Engineer: A phenylalanine on a beta strand, among threonines, marks this site on a DUF2262 domain-containing protein from Planctomycetaceae.

The target sequence, possibly one domain of the protein, is MIDQDPTANLPLDEAFEKNGLQLRYPGFWQLEYTEEGETSSVTILTETTAFWMVSIVPGTATADEVLDAALESYQEEYDEFDVYERKMDKSNSWMTQELEVVCHDLITNVALNAIELEECSLFVLYQGEDADLDEKRSTFDVITGSLRVIPEEIGG

The starting design, a 64-residue minibinder with two helices, is MKEELKKLFSAALKAYFAAEKAFKENEEDEEKKEEAREILKKLAEIIFAIIMEAIKEVQEEKKQ

Co-folded model of the target and the binder:
Amino acid sequence: MIDQDPTANLPLDEAFEKNGLQLRYPGFWQLEYTEEGETSSVTILTETTAFWMVSIVPGTATADEVLDAALESYQEEYDEFDVYERKMDKSNSWMTQELEVVCHDLITNVALNAIELEECSLFVLYQGEDADLDEKRSTFDVITGSLRVIPEEIGG
Amino acid sequence: MKEELKKLFSAALKAYFAAEKAFKENEEDEEKKEEAREILKKLAEIIFAIIMEAIKEVQEEKKQ
């Protein structure tokens, strides 16, 4: 019974809201919030080395520009990353691109996600070992889908 | 050029891969798990910083 606690099976039982950014996440994971200038970032740490993060990108950067910047940073460090096709999800408008590398006999996956909103863009990244992400990817995607931005509150 | 930030990203990413291996080999060692979490926090901060700098450079080039 305890292992099937209904509240433990609800992946988004905590809510976070600060400076115009809203999201929901599993309460047994750790959330970190960081500010720099007029922008901010949230990181969610799991029980493994898999993690999820979002950054608010102020201004008019397109989703392609955001993903290009992230991809270039990863490829500049490791040109051995396998880079998969960038895709636009027609149902929710997120642009996604996945990377994969083998290091120390482990397969590490990086999922890059960006979406254009009215007055900013959001960049979401999650990363982890292949088996960890098989278990956590659906939850990370639901966290991503819970993101909301209140434009009047971002910058101030 | 943001050479210092690139060095930090490179070091953090290498530390992340090492943490993945260490975590898999030491699943019951809470001290090693906590060390891995500190590495993850640092990597996330550096990812945030390097992405913001890269986008800033793109936006500055558009204004020319």

Analyst: Structures and outcomes here are all computed, so every statement about binding is a prediction. Each step edits the best binder so far, the baseline.

Engineer: What does p.Met52Gln, in the second helix, do?

Analyst: Predicted affinity stays about the same. Methionine lies against target Thr39 and Val57, while the more polar glutamine reaches only Thr39. That contact with Val57 seems dispensable, and the starting design remains the baseline.

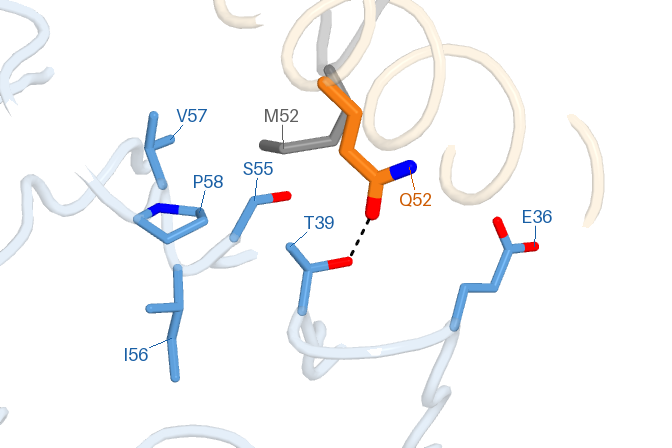
Binder edit p.Met52Gln, old side chain gray and new orange, with target residues including Thr39 and Val57 in blue. Throughout, dashed lines are the polar contacts of just the one model drawn; the text counts only contacts that most of the models share.

Engineer: And p.Glu20Gln with p.Phe48Met, one in each helix?

Analyst: Predicted affinity holds level, so neither is kept. Binder Gln20 retains the hydrogen bond to target Thr108 but loses the one to the Glu129 backbone. At binder position 48, methionine leaves the target's Thr34 to Ser41 stretch for Met53, Val54 and Phe123.

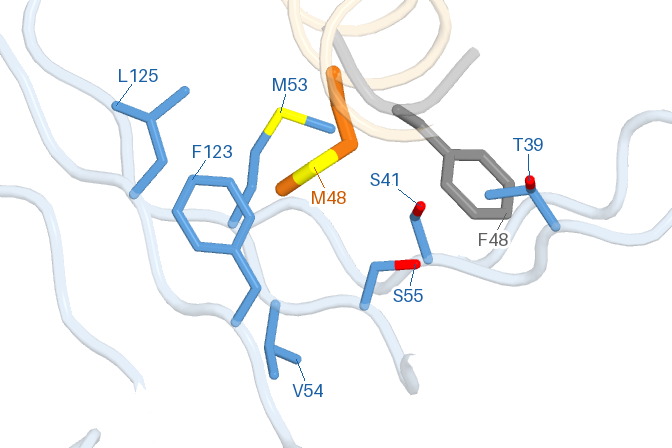
The p.Phe48Met edit beside target Met53, Val54 and Phe123.

Engineer: What about p.Ala54Thr, in the second helix?

Analyst: It decreases predicted affinity and is dropped. Threonine keeps alanine's contact with target Ala69 and adds a hydrogen bond to Ser73, so the local contacts don't explain the result. Elsewhere, binder Lys6 loses its salt bridge to target Glu76, which may contribute.

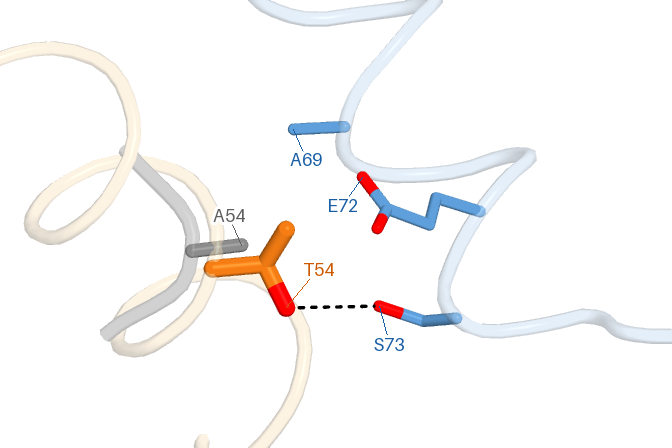
The p.Ala54Thr edit with target Ala69, Glu72 and Ser73.

Engineer: How does p.Phe48Met fare alone?

Analyst: There is little change in predicted affinity, and phenylalanine stays. Methionine again trades mostly polar neighbours for target Met53, Val54 and Phe123, while still touching Ser55. A flexible hydrophobic chain can apparently stand in for this ring.

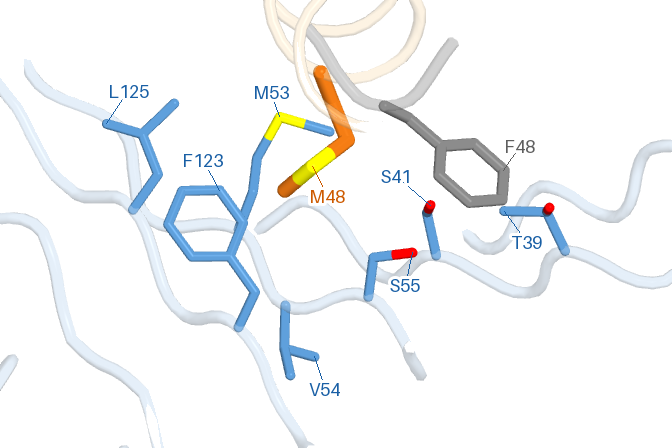
The p.Phe48Met edit among target Ser41, Met53, Ser55 and Phe123.

Engineer: What happens with p.Phe17Tyr, in the first helix?

Analyst: Predicted affinity decreases sharply, so the baseline stands. Phenylalanine nestles among target Tyr78, Val101, Cys103 and Thr108, and tyrosine loses Val101. The only addition is a hydroxyl, which suggests that this largely nonpolar pocket lacks either room or a partner for it.

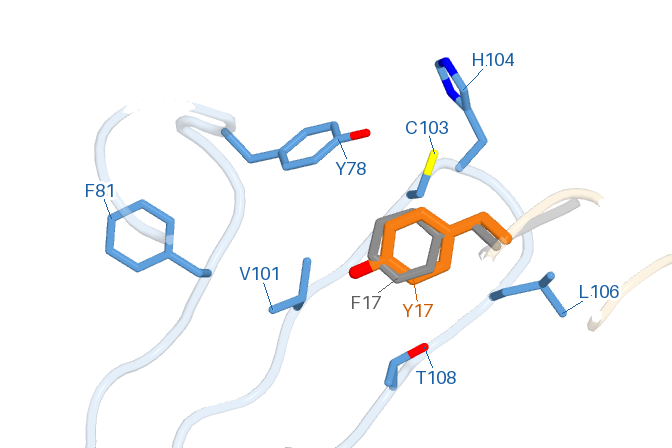
The p.Phe17Tyr edit with target Tyr78, Val101, Cys103 and Thr108.

Engineer: And p.Glu20Trp, a turn further along?

Analyst: Predicted affinity is essentially unchanged, and glutamate stays. Tryptophan gives up hydrogen bonds to target Thr108 and Glu129 but spreads onto Leu106 and Ile107. The binder shifts, and its Phe17 leaves target Tyr78, so gains and losses may cancel.

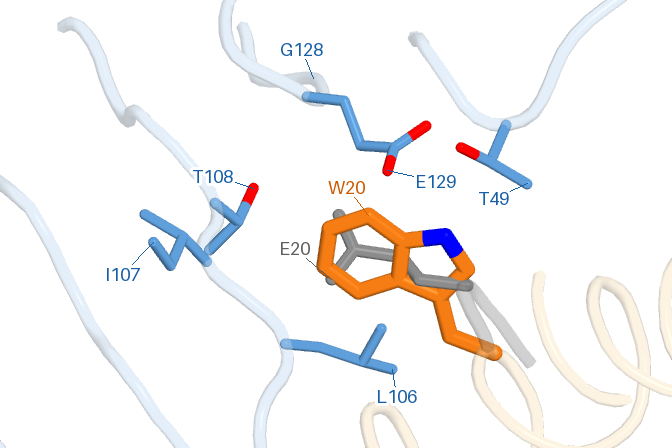
The p.Glu20Trp edit beside target Leu106, Ile107, Thr108 and Glu129.

Engineer: What comes of p.Arg37Asn with p.Ile47Phe, both in the second helix?

Analyst: A large decrease in predicted affinity, and both are discarded. Binder position 37 only grazes the target either way. Isoleucine at binder position 47 rests on target Met53 and Leu125, whereas phenylalanine meets Phe51 instead. The ring may fit poorly, but this step cannot separate the edits.

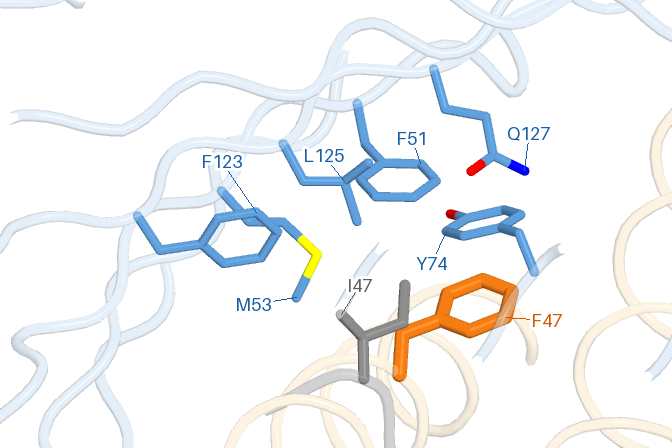
The p.Ile47Phe edit with target Phe51, Met53 and Leu125.

Engineer: Back in the first helix, what does p.Tyr16Gln do?

Analyst: Predicted affinity decreases steeply, so tyrosine stays. It hydrogen bonds to the backbone of target Thr49 and lies against Thr49, Phe51 and Gln127. Glutamine instead bonds to target Thr108 and Gln127, which apparently cannot replace the ring's packing and backbone bond.

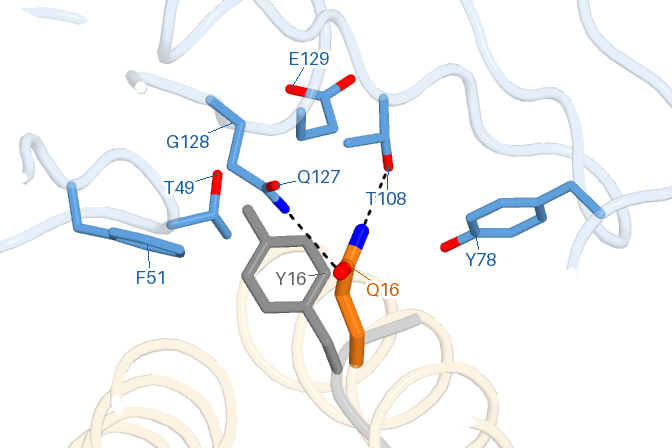
The p.Tyr16Gln edit among target Thr49, Phe51, Thr108 and Gln127.

Engineer: And p.Tyr16His?

Analyst: It also greatly decreases predicted affinity and is dropped. Histidine touches target Thr108 but makes none of tyrosine's contacts. Its smaller ring probably cannot span the distance to target Phe51 and the Thr49 backbone.

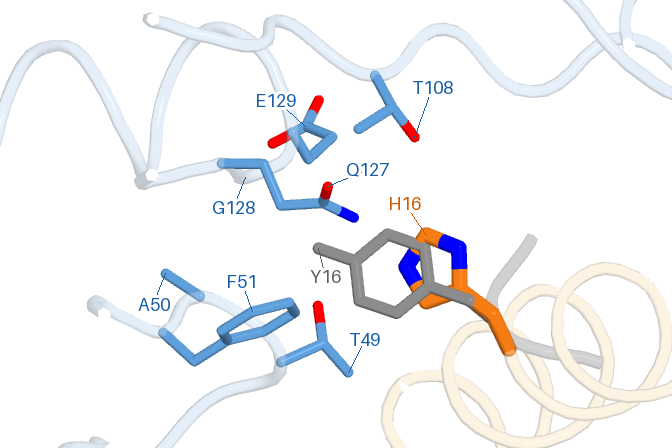
The p.Tyr16His edit with target Thr49, Phe51 and Thr108.

Engineer: What if p.Tyr16Gln comes with p.Phe23Asn, in the same helix?

Analyst: Predicted affinity decreases, and neither is kept. Binder Gln16 bonds only to target Gln127, while binder Asn23 keeps target Thr49 but loses Thr48. The binder also repositions. The contacts don't show why the penalty is milder than for p.Tyr16Gln alone.

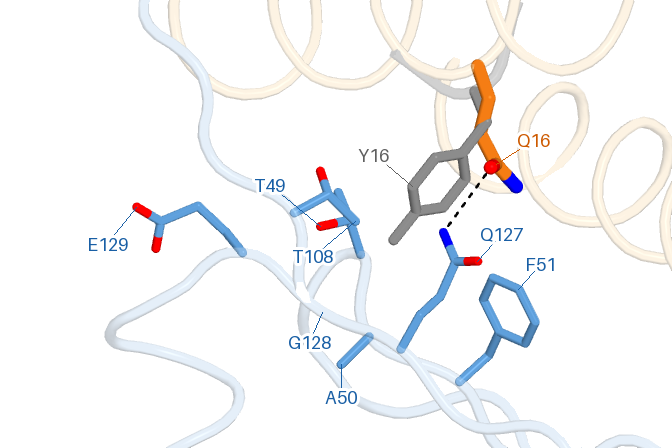
The p.Tyr16Gln edit beside target Thr49, Phe51 and Gln127.

Engineer: How about p.Ile51Ala, in the second helix?

Analyst: That decreases predicted affinity, so isoleucine remains. It fits between Ala70 on the target's helix and Phe123 on a target strand, whereas alanine only brushes Ser73 and Phe123. The short side chain likely leaves a hydrophobic gap unfilled.

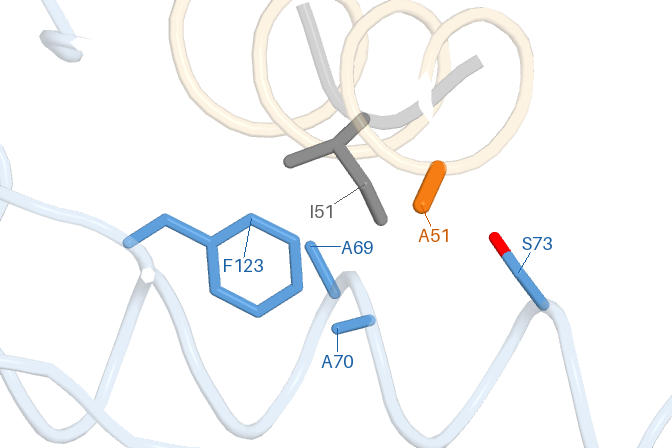
The p.Ile51Ala edit with target Ala70, Ser73 and Phe123.

Engineer: And p.Ser10Ala, in the first helix?

Analyst: Predicted affinity hardly moves, and serine stays. Alanine still touches target Glu77 but cannot hydrogen bond to it. That bond seems to be worth little, as is common where water competes for polar groups.

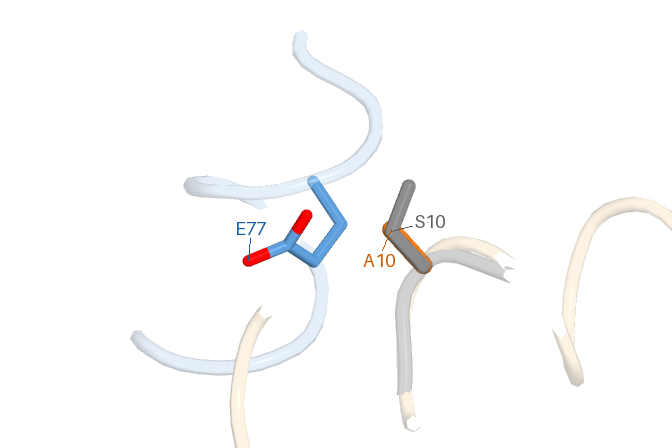
The p.Ser10Ala edit beside target Glu77.

Engineer: What do p.Lys7Arg and p.Phe9Gln do nearby?

Analyst: Predicted affinity increases, and both join the baseline. Binder position 7 has no lasting target contact either way. Binder Phe9 lies across target Ser73, Tyr74 and Glu77, while glutamine touches and hydrogen bonds to Ser73. The backbone of binder Met1 also gains a bond to target Glu72. An amide may suit this polar stretch, though neither edit is tested alone.

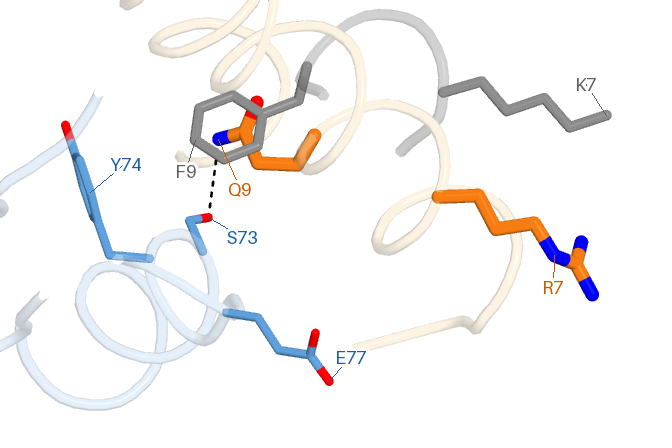
The p.Phe9Gln and p.Lys7Arg edits with target Ser73, Tyr74 and Glu77.

Engineer: What about p.Leu40Thr, in the second helix?

Analyst: It leaves predicted affinity about level and is not adopted. In this baseline leucine touches target Thr49, while threonine touches Leu45 and Phe51. The position seems to tolerate a smaller, more polar residue.

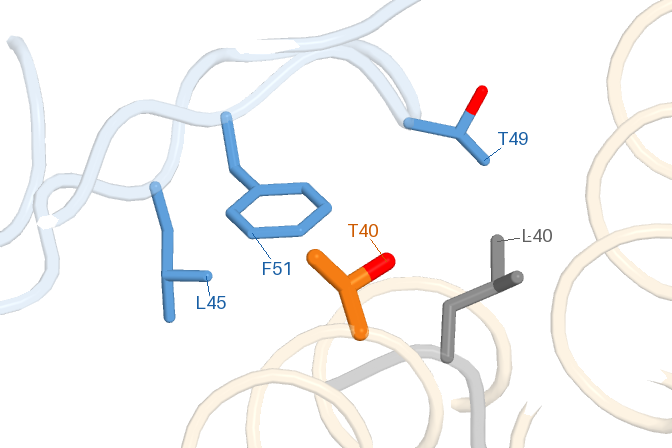
The p.Leu40Thr edit among target Leu45, Thr49 and Phe51.

Engineer: And p.Glu45Lys, in the same helix?

Analyst: This edit increases predicted affinity and is carried forward. The binder's glutamate sits close to target Glu32, two negative charges together, whereas lysine forms a salt bridge with it. Turning repulsion into attraction is the likely reason, even though binder Lys24 loses its salt bridge to target Glu129.

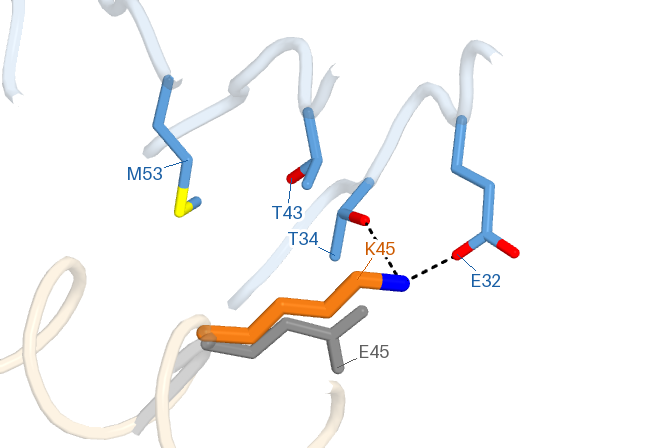
The p.Glu45Lys edit with target Glu32, Thr34 and Thr43.

Engineer: How do p.Gln9Lys and p.Ala49Asp fare, one in each helix?

Analyst: Predicted affinity decreases sharply, and both are dropped. Binder Lys9 swaps the hydrogen bond to target Ser73 for a salt bridge with Glu76. Binder Ala49 skims target Glu36, while aspartate makes no stable contact. The lost bond or a new negative charge near that glutamate could be responsible.

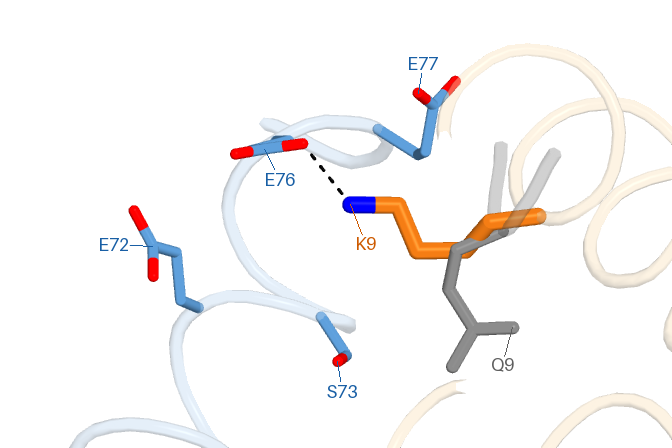
The p.Gln9Lys edit beside target Ser73 and Glu76.

Engineer: What does p.Ala54Ile do?

Analyst: Predicted affinity is much the same, so alanine stays. It now only grazes target Ala69, while isoleucine rests against Ala69 and Ser73. There appears to be room, so size alone is unlikely to explain threonine's result, although the baselines differ.

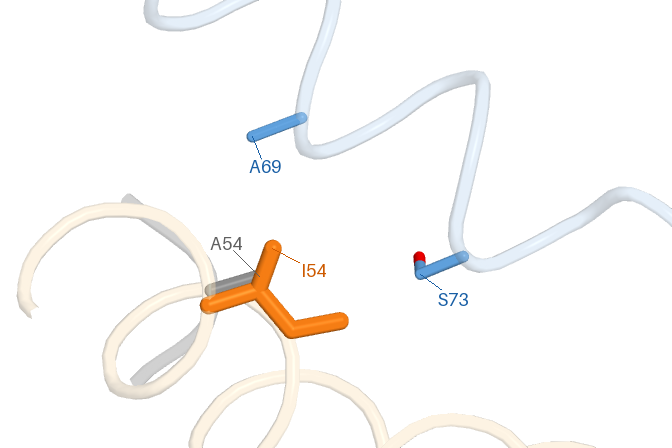
The p.Ala54Ile edit with target Ala69 and Ser73.

Engineer: And p.Lys2Ser, in the opening loop, with p.Leu13Phe, in the first helix?

Analyst: Together they decrease predicted affinity, and the baseline stands. Neither residue at binder position 2 holds a target contact. Binder Leu13 touches target Tyr74, and phenylalanine adds Ser73 and Glu77, but binder Met1 and Ser10 lose hydrogen bonds. The larger ring may unsettle this end, though its effect is not isolated.

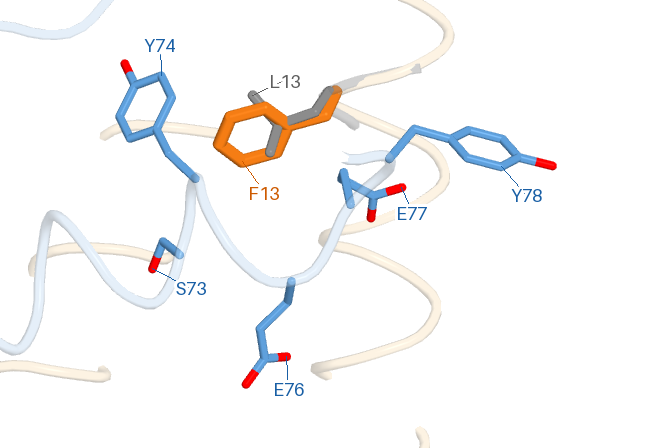
The p.Leu13Phe edit among target Ser73, Tyr74 and Glu77.

Engineer: What about p.Lys21Gln, in the first helix, with p.Leu40Ile?

Analyst: No real change in predicted affinity follows, and neither is kept. Binder Lys21 bonds to the backbone of target His104 and lies against His104 and Leu106, which glutamine scarcely reaches. Isoleucine preserves leucine's contact with target Thr49. The lysine's contacts appear to matter little.

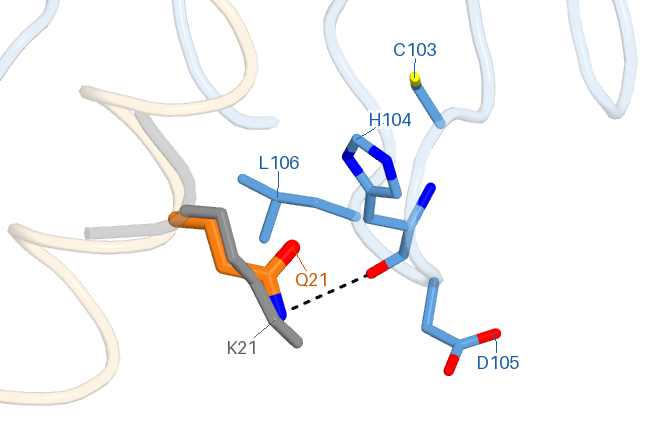
The p.Lys21Gln edit beside target His104 and Leu106.

Engineer: Which design is best overall?

Analyst: The one carrying p.Lys7Arg, p.Phe9Gln and p.Glu45Lys. Its predicted affinity is far above the starting design's, and its interface is modelled with confidence.

Its sequence is MKEELKRLQSAALKAYFAAEKAFKENEEDEEKKEEAREILKKLAKIIFAIIMEAIKEVQEEKKQ

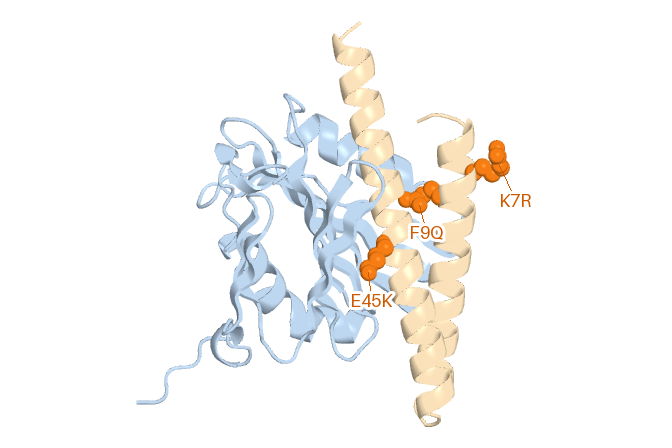
The final complex, target pale blue and binder pale orange, with the side chains from p.Lys7Arg, p.Phe9Gln and p.Glu45Lys as orange spheres.

Engineer: So what does this target want from a binder?

Analyst: The predictions favor two aromatic anchors on the binder's first helix. Tyr16 reaches target Phe51 and the Thr49 backbone, and Phe17 fills the pocket formed by target Tyr78, Val101 and Cys103. On the second helix, they favor a hydrophobic side chain like Ile51 against target Ala70 and Phe123, and a positive charge at position 45 facing target Glu32. Binder Gln9, bonding to target Ser73, is favored in combination with binder Arg7.

Binder positions 10, 20, 21, 40, 48 and 52 tolerate the replacements tried. The predictions argue against smaller polar residues at 16, an added hydroxyl at 17, an acid at 45, alanine at 51 and threonine at 54. Phenylalanine at 13 or 47, lysine at 9 and aspartate at 49 also call for caution, though each appears only in a paired edit.